A tryptophan on one of the target's helices stands out at this site, with side chains from two binder helices gathered around its broad ring. The target is a dATP/dGTP diphosphohydrolase N-terminal domain-containing protein, and the binder is a 91-residue helical minibinder. All structures and binding effects here are computed, not measured.

Target sequence: MFLCQEEEFDPTGTEAHEPGAKLDGGKTLAGVLSDFSLALQAVAEVGTHGARKYSRGGWQSVPDALTRYKDAEWRHLLKSRHEEYDQDSGLLHDAHKAWNVLAQLEMRLRMEPKK

Starting design: NDVDDELAFMRWAVATLKAMAAGTDDPEFRRDLEDSVAYLERLIAEIAGRRAGLADGDDEANARLLADLERRLFPRIDRIDEILRRGGVDH

Predicted complex (target, then binder):
Amino acid sequence: MFLCQEEEFDPTGTEAHEPGAKLDGGKTLAGVLSDFSLALQAVAEVGTHGARKYSRGGWQSVPDALTRYKDAEWRHLLKSRHEEYDQDSGLLHDAHKAWNVLAQLEMRLRMEPKK
Amino acid sequence: NDVDDELAFMRWAVATLKAMAAGTDDPEFRRDLEDSVAYLERLIAEIAGRRAGLADGDDEANARLLADLERRLFPRIDRIDEILRRGGVDH
Repeated sequence: MFLCQEEEFDPTGTEAHEPGAKLDGGKTLAGVLSDFSLALQAVAEVGTHGARKYSRGGWQSVPDALTRYKDAEWRHLLKSRHEEYDQDSGLLHDAHKAWNVLAQLEMRLRMEPKK
Repeated sequence: NDVDDELAFMRWAVATLKAMAAGTDDPEFRRDLEDSVAYLERLIAEIAGRRAGLADGDDEANARLLADLERRLFPRIDRIDEILRRGGVDH
């Protein structure tokens, strides 16, 4: 999902316009992430579970990381068909799915050329 | 209809498993995925055949068919989960 560039302010700090077209100076509005605060908390809990079970940050150097996290995302989708919470972590399968998608996105962005 | 929705889910899962099987060079992993594809395709064919003989409004018969489908599907989902873990680290 692409982040919205609106709802903040232009670089000059003025409030000349309302949302809806023309004024935010093209900046990404980091404040919109707070709209997902519960989901981000849940993803952090999945990451904490993994850090305790394996290591903090080790997910970043797993061989074939993109494939493993795509497969894991799909595993949690499948399991959610008949259970809401992962039996190992006690956390929502949806939170695990989101963590795995975020991990995939992070790895893809690290491999992209800078613009 | 819930049976029709579940059949659609299963067909999607089969397509995904086939893509995974085609994309791996690990013959044991590929074989395990293909075993699950075969199981699901057989289940889909049987359930779809029985569904075709039921009226949409026959709620009791459709509920019984759904229960039978899920009883057979959910343990296979657990097996597929095991296959995809492959003993690797993931979340």

Each round makes replacements in the working design, the best binder so far.

## Round 1: T16->F

Binder T16, on helix 1, rests against that tryptophan, target W74. The predicted effect of phenylalanine is negative, and T16 stays. No reliable pose emerges, so it is only a guess that the larger ring is hard to fit among its present neighbours.

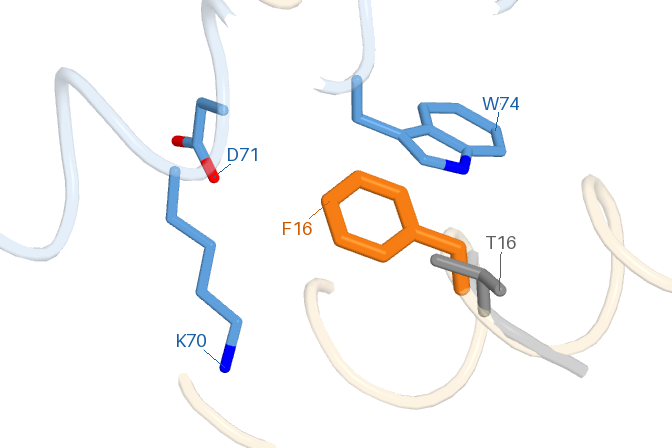
T16->F, with the old side chain in gray, the new one in orange, and target K70, D71 and W74 in blue. The close-ups each come from a single predicted structure, whose polar contacts are dashed; the text goes by what most predictions agree on, which may be fewer bonds.

## Round 2: W12->M

Binder W12, a turn earlier, touches target W74 and L77. Predicted binding is about the same with methionine, which is not adopted. M12 keeps the W74 contact and gives up L77, suggesting that the tryptophan's extra reach adds little.

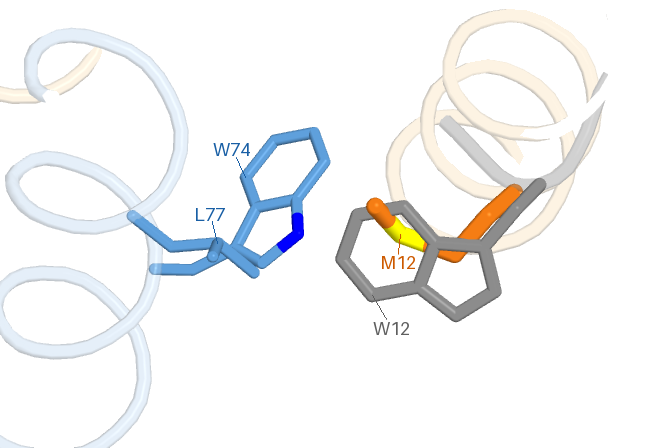
W12->M beside target W74 and L77.

## Round 3: L84->Q

On helix 3, binder L84 lies against target W74 and R75. The glutamine variant is expected to be a far weaker binder and is dropped. Its placement is uncertain, but a polar amide probably substitutes poorly for leucine's compact hydrophobic surface.

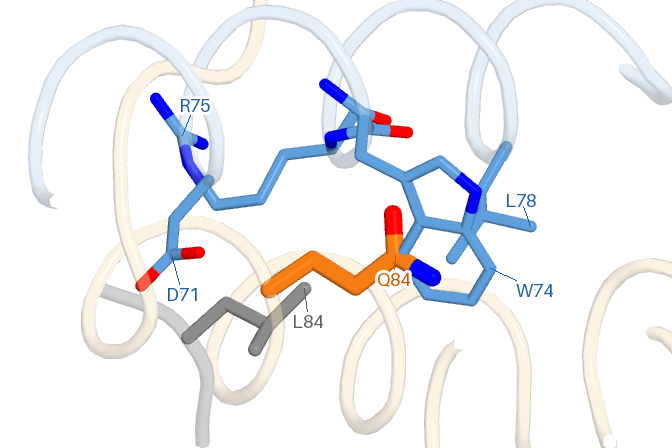
L84->Q laid onto the earlier design's pose, with target D71, W74, R75 and L78.

## Round 4: I77->S

Binder I77, on helix 3, nestles among target L78, K79, R81 and H82. Serine is predicted to diminish binding sharply, so isoleucine remains. The complex cannot be modelled with confidence; a small polar side chain would presumably leave this patch unfilled.

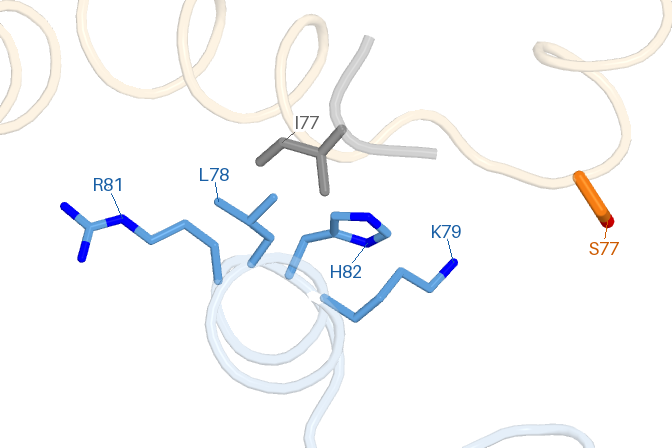
I77->S overlaid on the earlier design's pose, with target L78, K79, R81 and H82.

## Round 5: H91->Y

H91 ends the binder's tail loop, touching target Y54 and W99 and making backbone hydrogen bonds with H76, H96 and N100. Tyrosine is predicted to boost binding and enters the working design.

Y91 keeps both ring contacts and adds target G50, W59 and Y69, probably filling this aromatic pocket more completely. The N100 bond is absent in this model, and binder R85 no longer sits near the like charge of target K53.

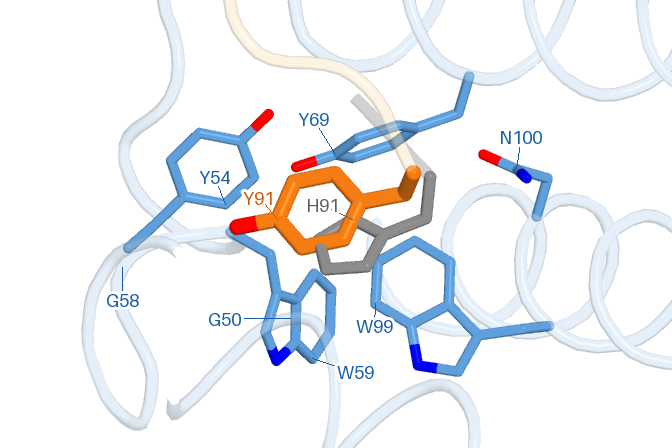
H91->Y among target G50, Y54, W59, Y69 and W99.

## Round 6: F9->E

Binder F9, on helix 1, covers target L78 and R81. Glutamate has a negative predicted effect and is set aside. There is no dependable pose to inspect, but this design may rely on the ring's nonpolar cover more than it could gain from a charge near R81.

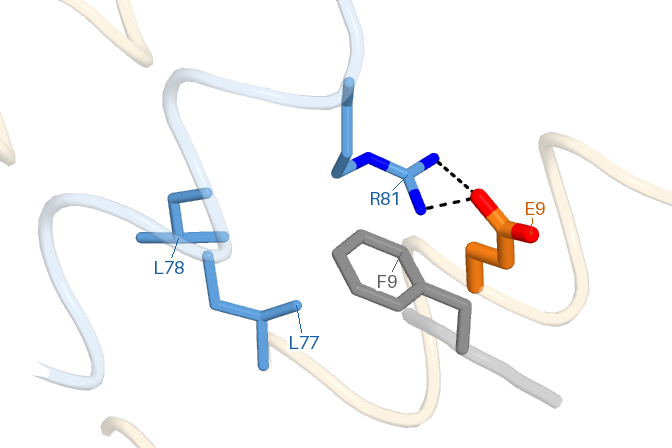
F9->E near target L77, L78 and R81.

## Round 7: F9->E + F74->Y

The same replacement of F9 is paired with one on helix 3, where binder F74 meets target H82. The pair is expected to give a weaker binder and is not kept. The pose is again unresolved. Glutamate could account for the loss, as it does alone, leaving tyrosine's part unclear.

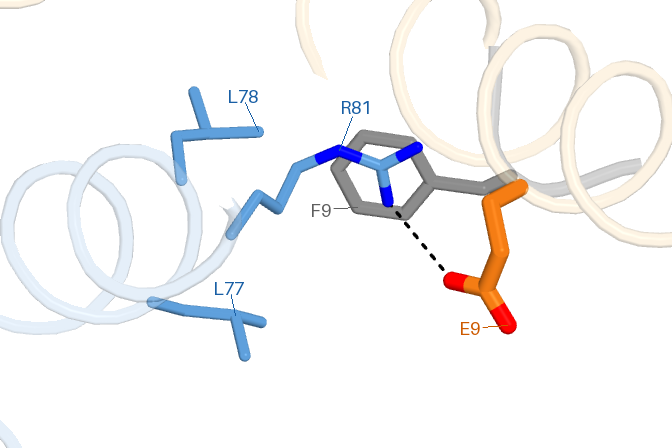
The F9->E replacement of this pair, with target L77, L78 and R81.

## Round 8: L84->E + Y91->I

Binder L84 contacts target W74 and R75, while binder Y91 occupies the aromatic pocket. The predicted effect is strongly negative, and both residues stay. With no trustworthy structure, the blame cannot be divided: glutamate puts charge at a hydrophobic contact, and isoleucine probably underfills the pocket.

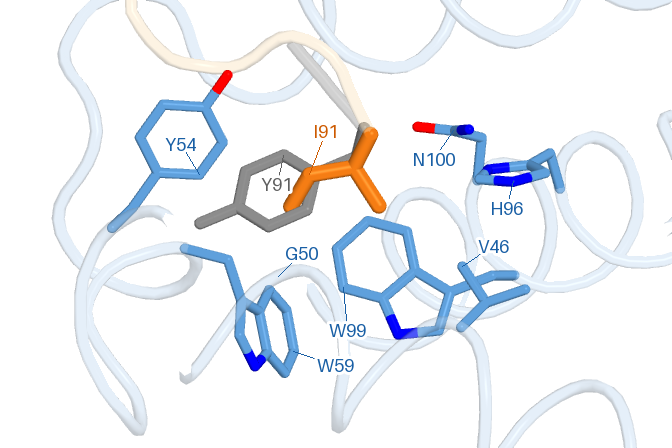
Y91->I with target G50, Y54, W59, H96 and W99.

## Round 9: M20->R

Binder M20, on helix 1, leans on target W74. With arginine the design is expected to be a much stronger binder, and R20 is carried forward.

R20 still touches W74 and adds a salt bridge to target D71, although binder A13 loses its W74 contact. Arginine likely suits this spot because its long chain can lie along the ring while its charged tip reaches the acid.

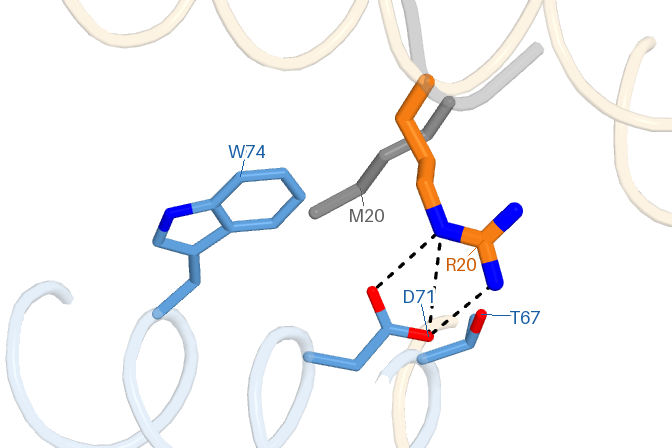
M20->R beside target T67, D71 and W74.

## Round 10: L84->W + R85->E

Binder L84 now touches target D71 and R75, and binder R85 lies against R75 despite their like charges. Together the replacements are predicted to diminish binding greatly, and neither is kept.

W84 hydrogen-bonds to target D71 and touches W74, R75 and L78. E85 forms a salt bridge with R75, and binder D90 gains a backbone hydrogen bond with target K53. These apparently favorable contacts do not explain the loss.

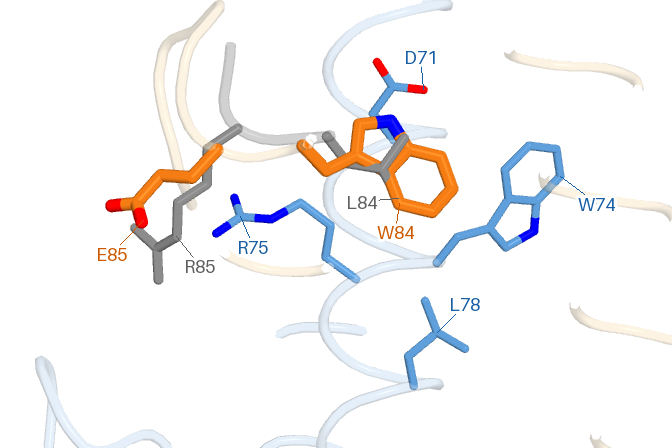
L84->W + R85->E with target D71, W74, R75 and L78.

## Round 11: D5->N + F74->Y

Binder D5, on helix 1, only grazes target R81, while binder F74 lies against R81 and H82. The predicted effect is roughly neutral, leaving the working design unchanged. Both new residues repeat the old contacts, so the lost charge and added hydroxyl seem to matter little.

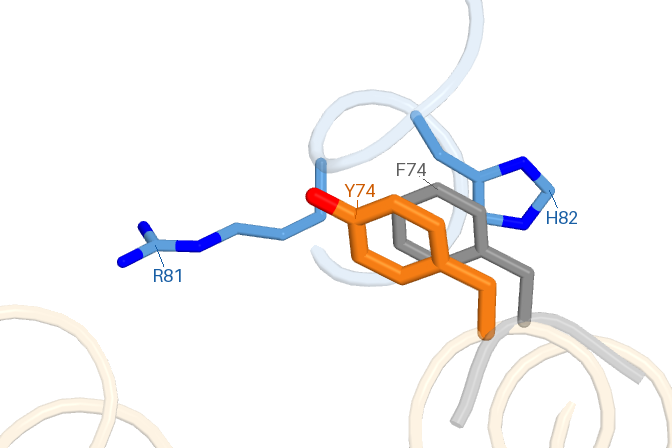
F74->Y next to target R81 and H82.

## Round 12: W12->E + T16->F

Binder W12 touches target W74 and L77, and binder T16 also meets W74. The predicted effect is positive, and both replacements join the working design.

F16 lies against target K70 and W74, while E12 hardly reaches W74. Binder F9 gains target L77 and binder R20 gains target T67, though binder D81 loses its packing against target R75. Since T16->F alone fares worse in round 1, removing the bulky W12 may make room for the ring. Positions 20 and 91 have also changed since then, however, so neither replacement can take sole credit.

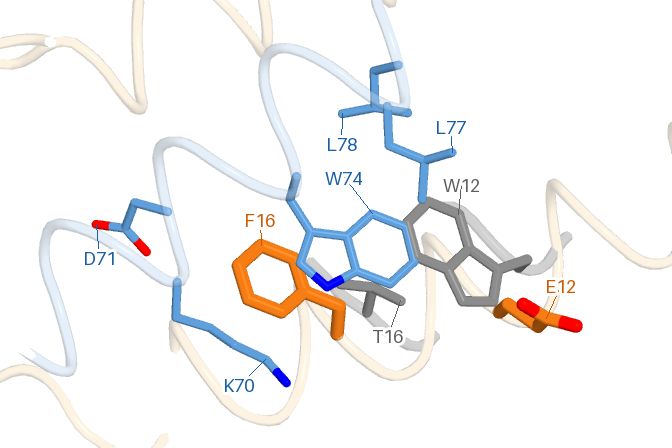
W12->E + T16->F with target K70, D71, W74, L77 and L78.

## Round 13: F9->E + E12->L

Binder F9 spans target L77, L78 and R81, and binder E12 just brushes target W74. Expected binding is essentially unchanged, and the pair is not adopted.

E9 makes no lasting target contact, and L12 remains marginal. Losing F9 is tolerated here, unlike in rounds 6 and 7, perhaps because F16 and R20 now secure helix 1 or because leucine compensates.

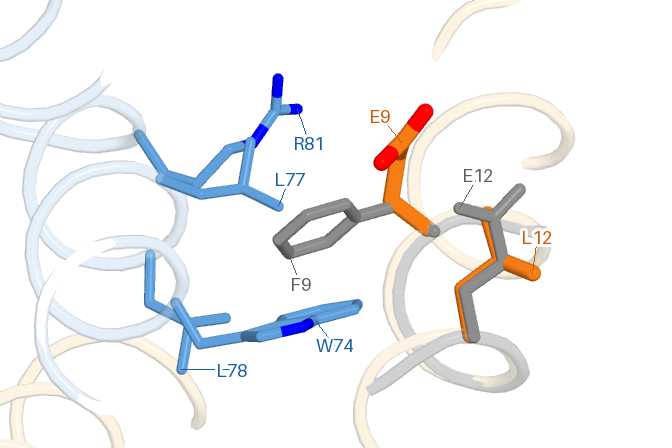
F9->E + E12->L with target W74, L77, L78 and R81.

## Round 14: D78->A

Binder D78, on helix 3, forms a salt bridge with target K79 and a hydrogen bond with H82. Alanine makes little difference to predicted binding, so D78 stays. A78 has no persistent target contact, but binder D81 picks up a salt bridge to K79, which may offset the loss.

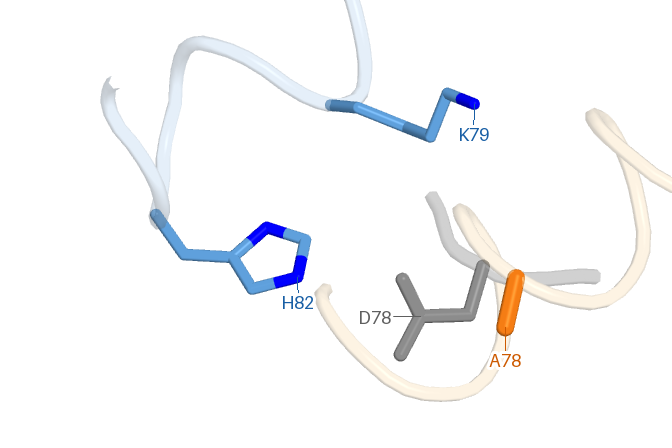
D78->A near target K79 and H82.

## Round 15: F9->V + F16->R

Binder F9 covers target L77, L78 and R81, and binder F16 covers target K70 and W74. This variant is expected to be a weaker binder and is dropped.

V9 reaches only R81. R16 retains K70 and W74 and adds a salt bridge to target D71, already the partner of binder R20. That bridge probably cannot repay the loss of two aromatic rings.

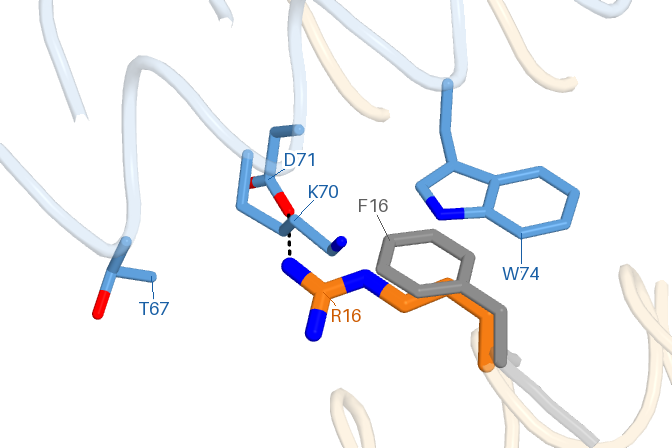
F16->R with target T67, K70, D71 and W74.

## Round 16: R20->E + I77->L

Binder R20 touches target T67 and pairs with D71, while binder I77 sits among target L78, K79, R81 and H82. The combination is predicted to diminish binding, and the working design stands.

E20 brings a negative charge close to D71, and binder L77 loses contact with K79 and H82. Repulsion, a poorer fit or both could be responsible.

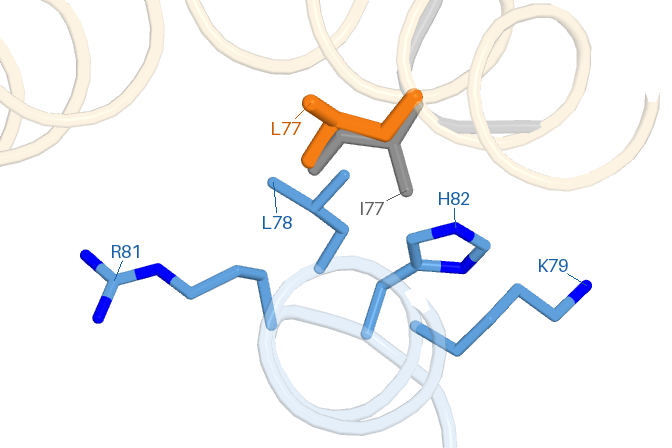
I77->L among target L78, K79, R81 and H82.

## Round 17: E6->F + R20->K

Binder E6, on helix 1, forms a salt bridge with target R81; binder R20 bridges to target D71 and touches T67. The predicted effect is negative, and neither replacement is retained.

F6 rests on R81 without a charge pair, and K20 keeps the D71 bridge but misses T67. Binder I77 and L84 lose target R81 and D71 respectively, while binder D81 regains packing against target R75. The missing R81 bridge and lysine's shorter reach are both plausible causes.

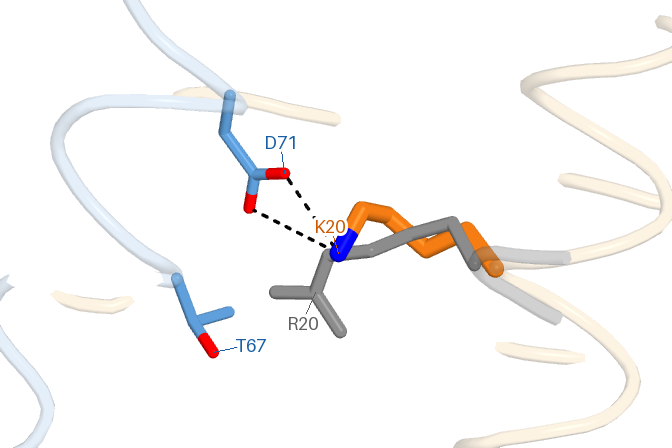
R20->K beside target T67 and D71.

## What the predictions favor

The best design is that of round 12, carrying W12->E + T16->F + M20->R + H91->Y. Its interface is confidently modelled, and it is expected to be a far stronger binder than the start.

Final design: NDVDDELAFMREAVAFLKARAAGTDDPEFRRDLEDSVAYLERLIAEIAGRRAGLADGDDEANARLLADLERRLFPRIDRIDEILRRGGVDY

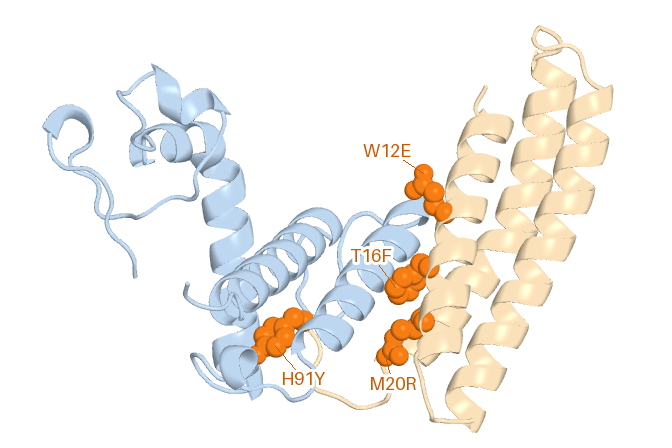
The final complex, with the target in pale blue, the binder in pale orange and side chains that differ from the start as orange spheres.

The predictions favor arginine at binder position 20, paired with target D71, and tyrosine at position 91, in the pocket lined by target Y54, W59, Y69 and W99. On helix 3 they favor medium-sized hydrophobic side chains: isoleucine at 77 and leucine at 84. Phenylalanine at 16 suits target K70 and W74 in a design with R20 and without W12. Binder F9 and the salt bridge from binder E6 to target R81 are worth keeping, although the first depends on context and the second is never tested alone.

Binder positions 5, 12, 74 and 78 appear more tolerant. The predictions argue against polar replacements at 77 and 84 and, on the evidence of paired replacements only, against an acid at 20, a bulky ring at 84 or loss of the ring at 91.